A phenylalanine on a loop leading into a β-strand marked the binding site on the target, a PAS domain-containing protein from the Rhizobium/Agrobacterium group. A 63-residue minibinder gathered several side chains around this ring. All complexes were modelled, and all binding outcomes were predicted from them rather than measured.

Target sequence: MWSITDNRLIMDEVTSEYHGFSAEVGAQGVTIEDILERIDIEMRDRVASAIMDSITEKALFDQRYKVIRPDGTTRIIAARARPIFDADDAPFLGLGAVHEVTFKRPRLLGGT

Starting binder: SNNFKHFVFVLLSSPNFKETIENDPELMALLEKRFRKAGLPEETLKEILDDVGELADEVKAEN

Computed backbone of the complex, before any changes:
Amino acid sequence: MWSITDNRLIMDEVTSEYHGFSAEVGAQGVTIEDILERIDIEMRDRVASAIMDSITEKALFDQRYKVIRPDGTTRIIAARARPIFDADDAPFLGLGAVHEVTFKRPRLLGGT
Amino acid sequence: SNNFKHFVFVLLSSPNFKETIENDPELMALLEKRFRKAGLPEETLKEILDDVGELADEVKAEN
Repeated sequence: MWSITDNRLIMDEVTSEYHGFSAEVGAQGVTIEDILERIDIEMRDRVASAIMDSITEKALFDQRYKVIRPDGTTRIIAARARPIFDADDAPFLGLGAVHEVTFKRPRLLGGT
Repeated sequence: SNNFKHFVFVLLSSPNFKETIENDPELMALLEKRFRKAGLPEETLKEILDDVGELADEVKAEN
């Protein structure tokens, strides 16, 4: 079983800004815990469970979540990622894309 | 145990997914090296980049 503390998440400049990291920090990579701490507490367990399902059960990661950045601003993020497994069926890489979700009026993210 | 393999996530903004990877030689080199160590051919990396690029388009279209 993978330890979650061994994981790194590498982001481009725009994705880093969405989560309130500098481009340099995002390019070096942050931990999964660092990202989860930026996610609204009401959604954090669901997102953490989806990450674990991806790396243990080969599930597509497909989540929408609210980020609360250190300056107090928020972003609503949609992310999809594929876990990639080696020939021994061990996960070694996840590749995915994100975008900011925009609405013409507010919505509850848990109701999507 | 899995402690010799470190799982790395790479998350990129849509719609810039493939452009960002193709314009970042260090990231491409990282991905190629990890696929080679995993015993996967370079063609598989190209297929996965295309597939994830399509996922990125689907996420945008669902808004």

The binder's strand, V8 to S13, paired with target strands around I10 and G96. Its second helix covered the phenylalanine, target F92, and its third formed salt bridges with target R80 and R82. Each step made one or more swaps in the reference, the best binder so far.

Step 1 made N63Q at the binder's C-terminus, where asparagine rested against target H99. The swap tended to leave predicted binding alone and was not kept. The longer glutamine hydrogen-bonded to target H99 and the E100 backbone, but such bonds may be worth little at a mobile chain end.

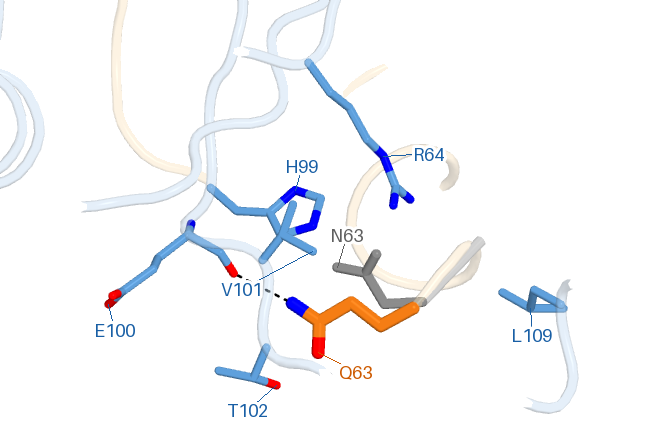
N63Q near target H99 and E100, with the old side chain gray, the new one orange and target residues blue. In every panel, a dashed line is a polar contact in that particular model; the discussion ignores those that don't recur across predictions.

Step 2 made F7M in the loop before the binder's strand, where phenylalanine contacted target I55 and P91 through G94 and shared a backbone hydrogen bond with R8. In this variant, predicted binding was far stronger, and it became the reference. Methionine kept most of the packing, its backbone bond moved to target N7, and binder N3 and F4 gained contacts. A flexible hydrophobic chain may have fitted this patch better than a rigid ring, letting the neighbouring loop settle.

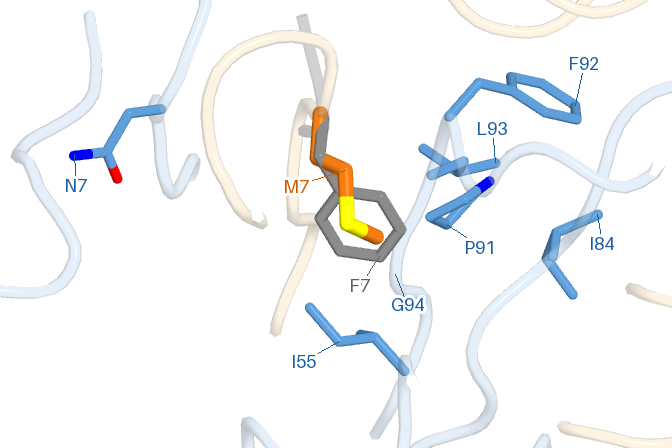
F7M among target N7, I55, P91, F92 and L93.

Step 3 introduced F35I in the second helix, replacing a ring that lay against target F92 and L93. This binder was expected to bind about as avidly as the reference and was set aside. Isoleucine retained only F92, suggesting that the reach to L93 was dispensable.

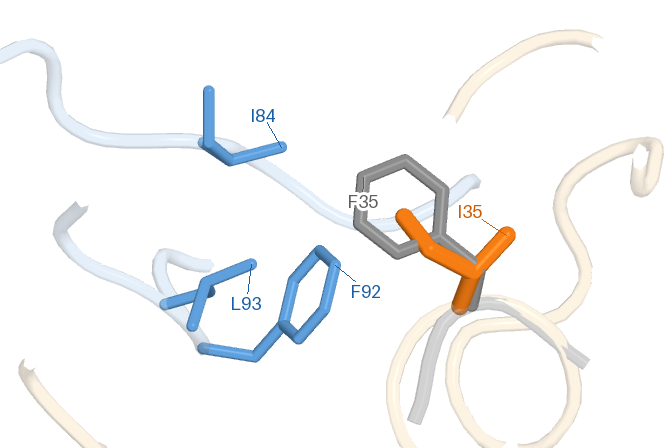
F35I beside target I84, F92 and L93.

Step 4 placed P15E in the loop after the strand, where proline had no lasting target contact. The swap improved predicted binding and was carried forward. Glutamate only grazed target H99, while binder F17 gained packing against target A97. The contacts did not clearly explain the gain, although removing proline may have relaxed the backbone.

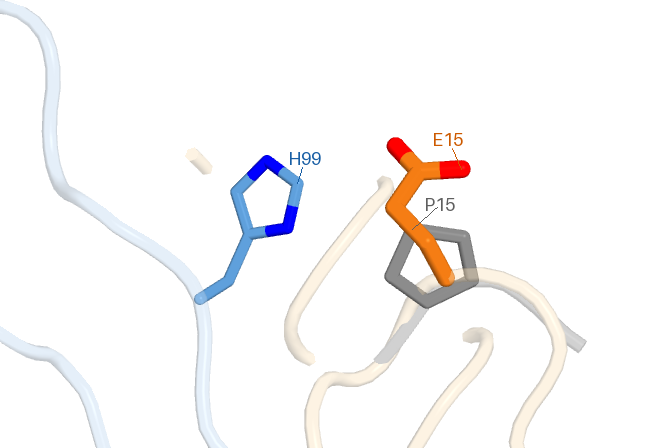
P15E near target H99.

Step 5 combined S14A+F35I. Binder S14, just past the strand, had hydrogen-bonded to target V98 and H99, and F35 had touched target I84, F92 and L93. Modelled binding was about as strong as in the reference, which stood. Alanine kept the backbone bond to V98 and leaned on H99, while isoleucine again held only F92. The serine hydroxyl appeared unnecessary in this pairing.

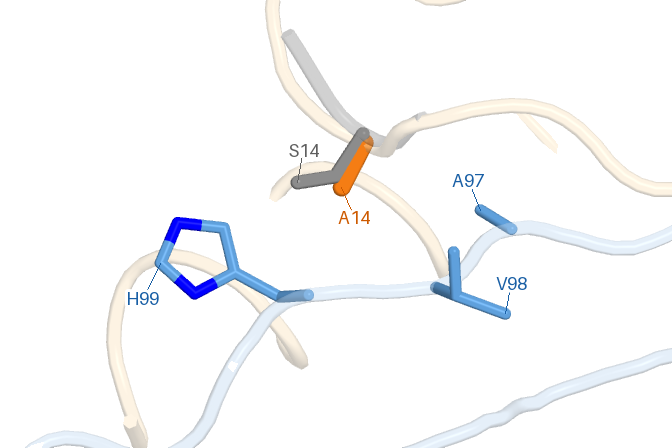
S14A beside target A97, V98 and H99.

Step 6 made S13G at the strand's end, where serine touched target V14 and bonded through its backbone to D12 and T15. The variant was predicted to bind about as well as the reference and was dropped. Glycine lost the V14 contact but preserved both bonds, which probably mattered more.

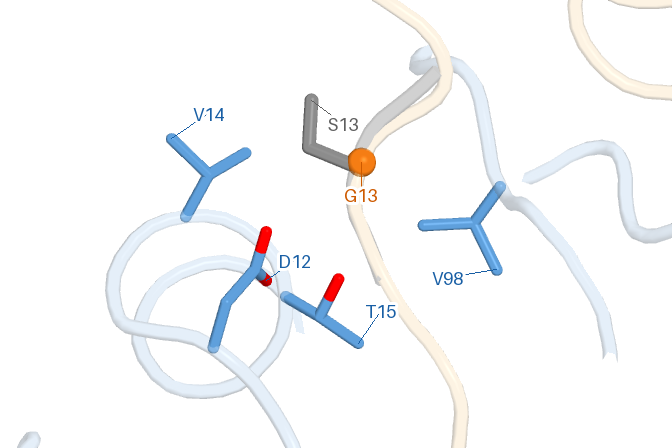
S13G with target D12, V14 and T15.

Step 7 paired H6K+L12N. The loop histidine had brushed target D6 and F92, while the strand leucine had rested on target D12 and paired with the G96 and V98 backbones. Together the swaps left computed binding essentially unchanged, and neither was kept. Lysine remained peripheral, and asparagine added a hydrogen bond to the D12 backbone, perhaps only repaying the cost of stripping water from its amide.

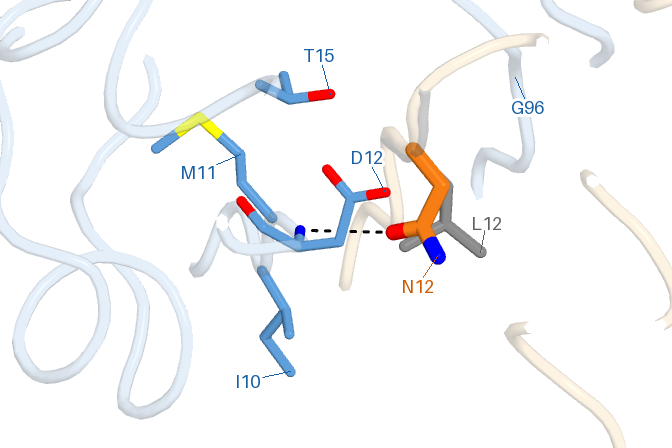
L12N near target I10, D12 and G96.

Step 8 returned to F35I alone, with the binder's ring touching target I84, F92 and L93. Predicted binding was level with the reference, so phenylalanine stayed. Isoleucine once more contacted only F92, consistent with a smaller hydrophobic residue being sufficient there.

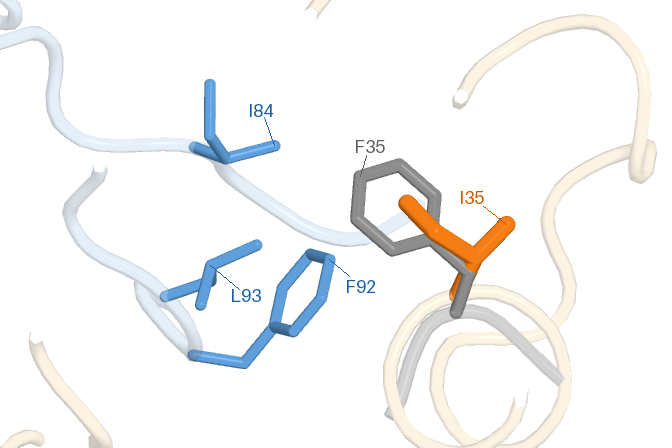
F35I and the surrounding target residues I84, F92 and L93.

Step 9 introduced R34L+L49I. The arginine, in the second helix, had lain against target F92, and the leucine, in the third, had scarcely reached target L95. This binder was expected to bind more avidly and became the reference. Both new residues kept those contacts, while the N-terminal loop shifted, bringing binder F4 against target T56 and P91 and binder H6 into a hydrogen bond with target D6. Leucine plausibly suited the aromatic F92 better than a charged residue, but neither swap was tested alone.

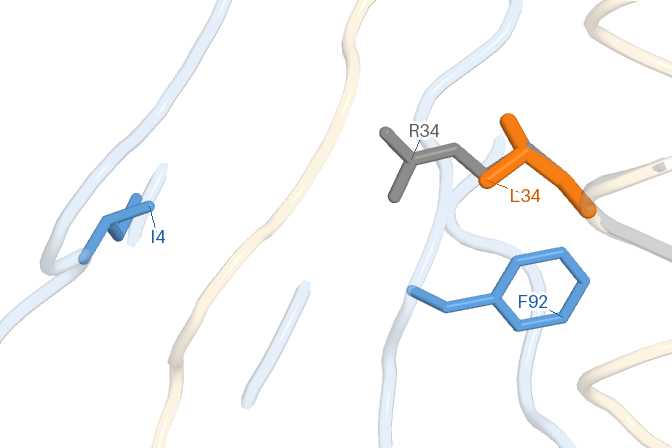
R34L with target I4 and F92.

Step 10 made L11M in mid-strand, where leucine paired with the backbone of target I10 and touched T15 and G96 through V98. The swap had little effect on predicted binding and was not adopted. Methionine reached target L9 and A81 but gave up T15 and V98, apparently an even trade in packing.

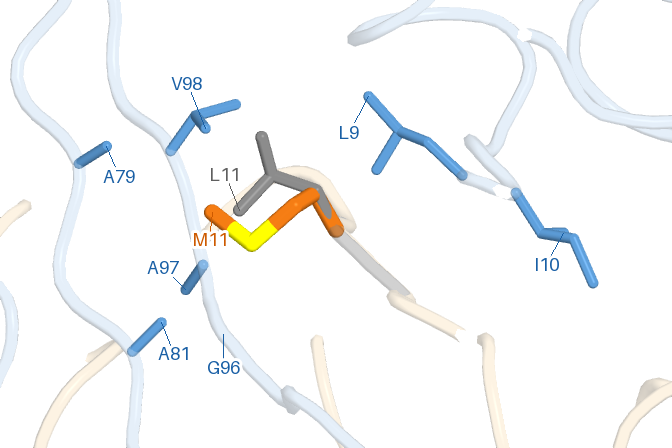
L11M among target L9, I10, A81, G96 and A97.

Step 11 placed K60L late in the third helix, where lysine leaned on target H99. Modelled affinity was similar to that of the reference, which was retained. Leucine made the same contact, suggesting that an aliphatic chain served with or without a charge.

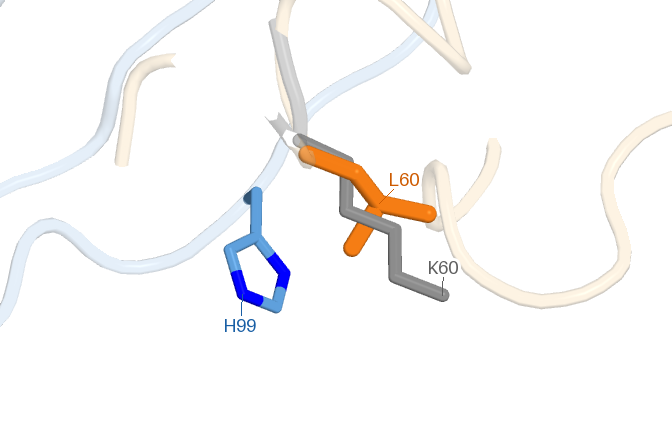
K60L beside target H99.

Step 12 tested H6K alone, now that the binder's histidine both touched and hydrogen-bonded to target D6. The variant was expected to bind about as tightly as the reference and was discarded. Lysine kept the packing but lost the bond, and formed no salt bridge despite its complementary charge. That hydrogen bond probably contributed little.

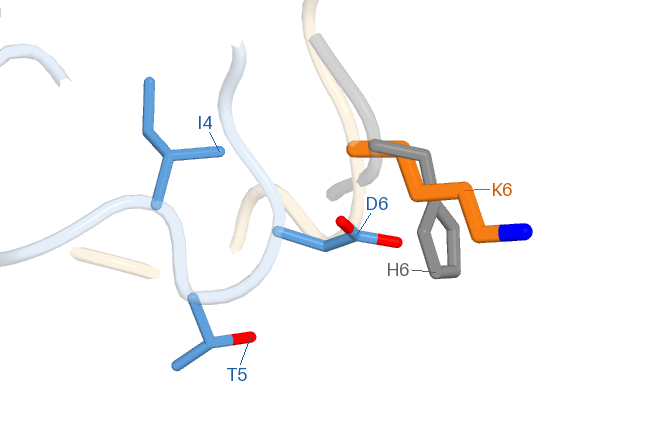
H6K near target I4, T5 and D6.

Step 13 made L12S in the strand, where leucine lay on target D12 and held backbone bonds to G96 and V98. The swap tended to leave computed binding where it was, and leucine stayed. Serine preserved all these interactions. As with the earlier asparagine, the position seemed to act mainly through its backbone.

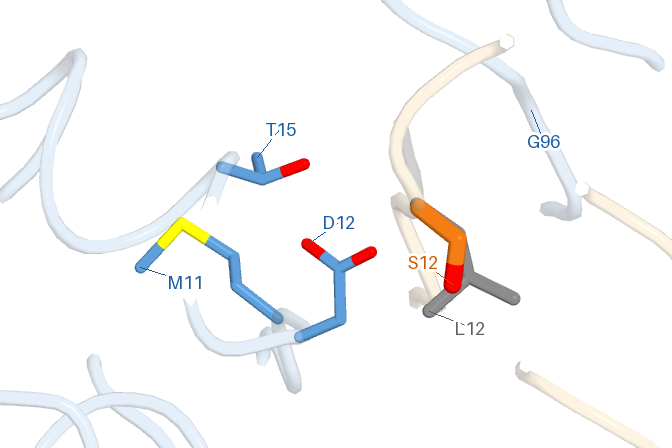
L12S with target M11, D12, T15 and G96.

Step 14 introduced F4P in the N-terminal loop. Phenylalanine had nestled among target W2, I4, M52, I55, T56 and P91, with a backbone bond to T5. Predicted binding was about as strong as in the reference, and the swap was not kept. Proline made no persistent contact, although binder M7 picked up target W2. The contacts did not explain this tolerance, unless rearrangement of the loop offset the loss.

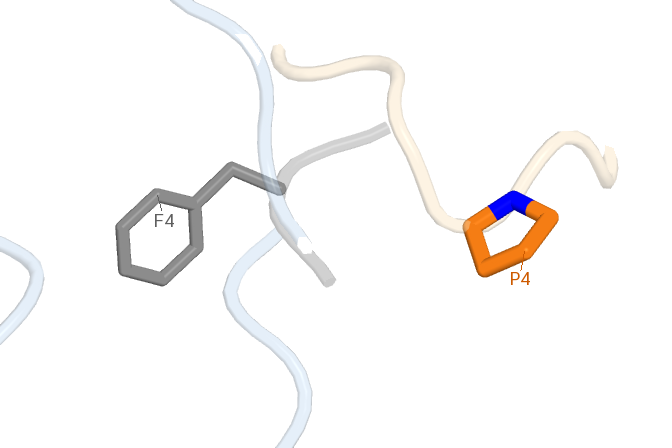
F4P with the old binder laid onto the new pose and no target residue near enough to draw.

Step 15 made N63Y, where the terminal asparagine now hydrogen-bonded to target R64 and touched V101. This binder was predicted to bind about as avidly as the reference and was not taken further. Tyrosine kept both interactions and added packing against target R64 and A78. As with glutamine, extra contact at the terminus appeared to count for little.

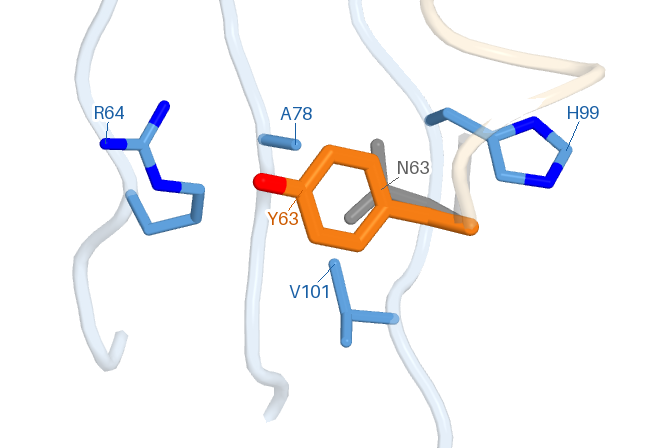
N63Y among target R64, A78 and V101.

Step 16 combined V8I+A38I. The strand valine had paired with the backbones of target F92 and G94 and touched L93. The alanine, in the second helix, had sat against target D86 and F92 with a backbone bond to A87. The pair greatly worsened predicted binding and was rejected. Binder I8 kept its backbone bonds but contacted target I10 instead of L93, binder I38 lacked the A87 bond, and binder F4 lost target M52, I55 and T56. Added bulk may have crowded a close fit, although the effect could not be assigned to either swap.

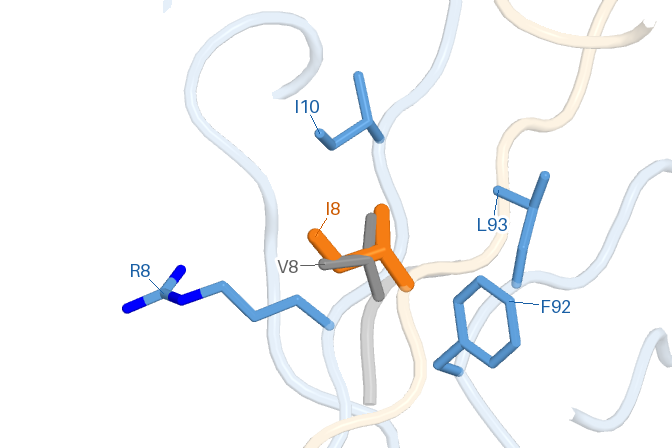
V8I near target R8, I10, F92 and L93.

The best design was the reference from step 9, carrying F7M+P15E+R34L+L49I. It was predicted to bind far better than the starting binder, with a confidently modelled interface.

Final binder: SNNFKHMVFVLLSSENFKETIENDPELMALLEKLFRKAGLPEETLKEIIDDVGELADEVKAEN

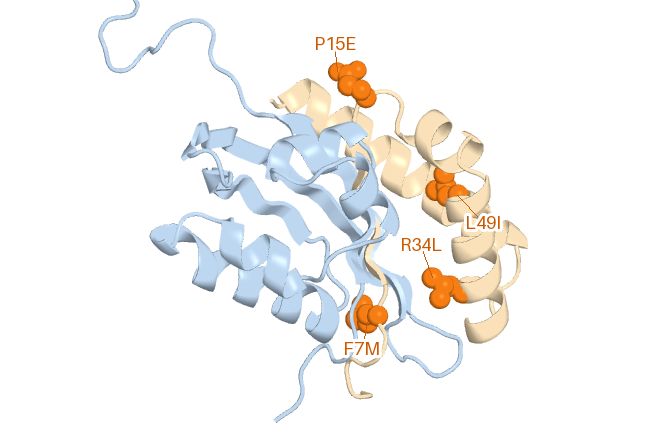
The final complex, with the target pale blue, the binder pale orange and side chains that differ from the start as orange spheres.

Overall, the predictions favored a binder whose strand, positions 8 to 13, paired with the target backbone along R8 to D12 and F92 to V98. Hydrophobic residues at binder positions 8 to 11 supplied packing, whereas positions 12 to 14 tolerated smaller side chains. Binder D51, E58 and E62 provided acidic partners for target R82 and R80 in the model, although they were never varied.

Around target F92, the predictions favored flexible methionine over phenylalanine at binder position 7, accepted phenylalanine or isoleucine at 35, and preferred leucine at 34 when accompanied by isoleucine at 49. After the strand, they favored glutamate over proline at 15. They gave no reward for a larger residue at 63, and argued against enlarging binder V8 and A38 together.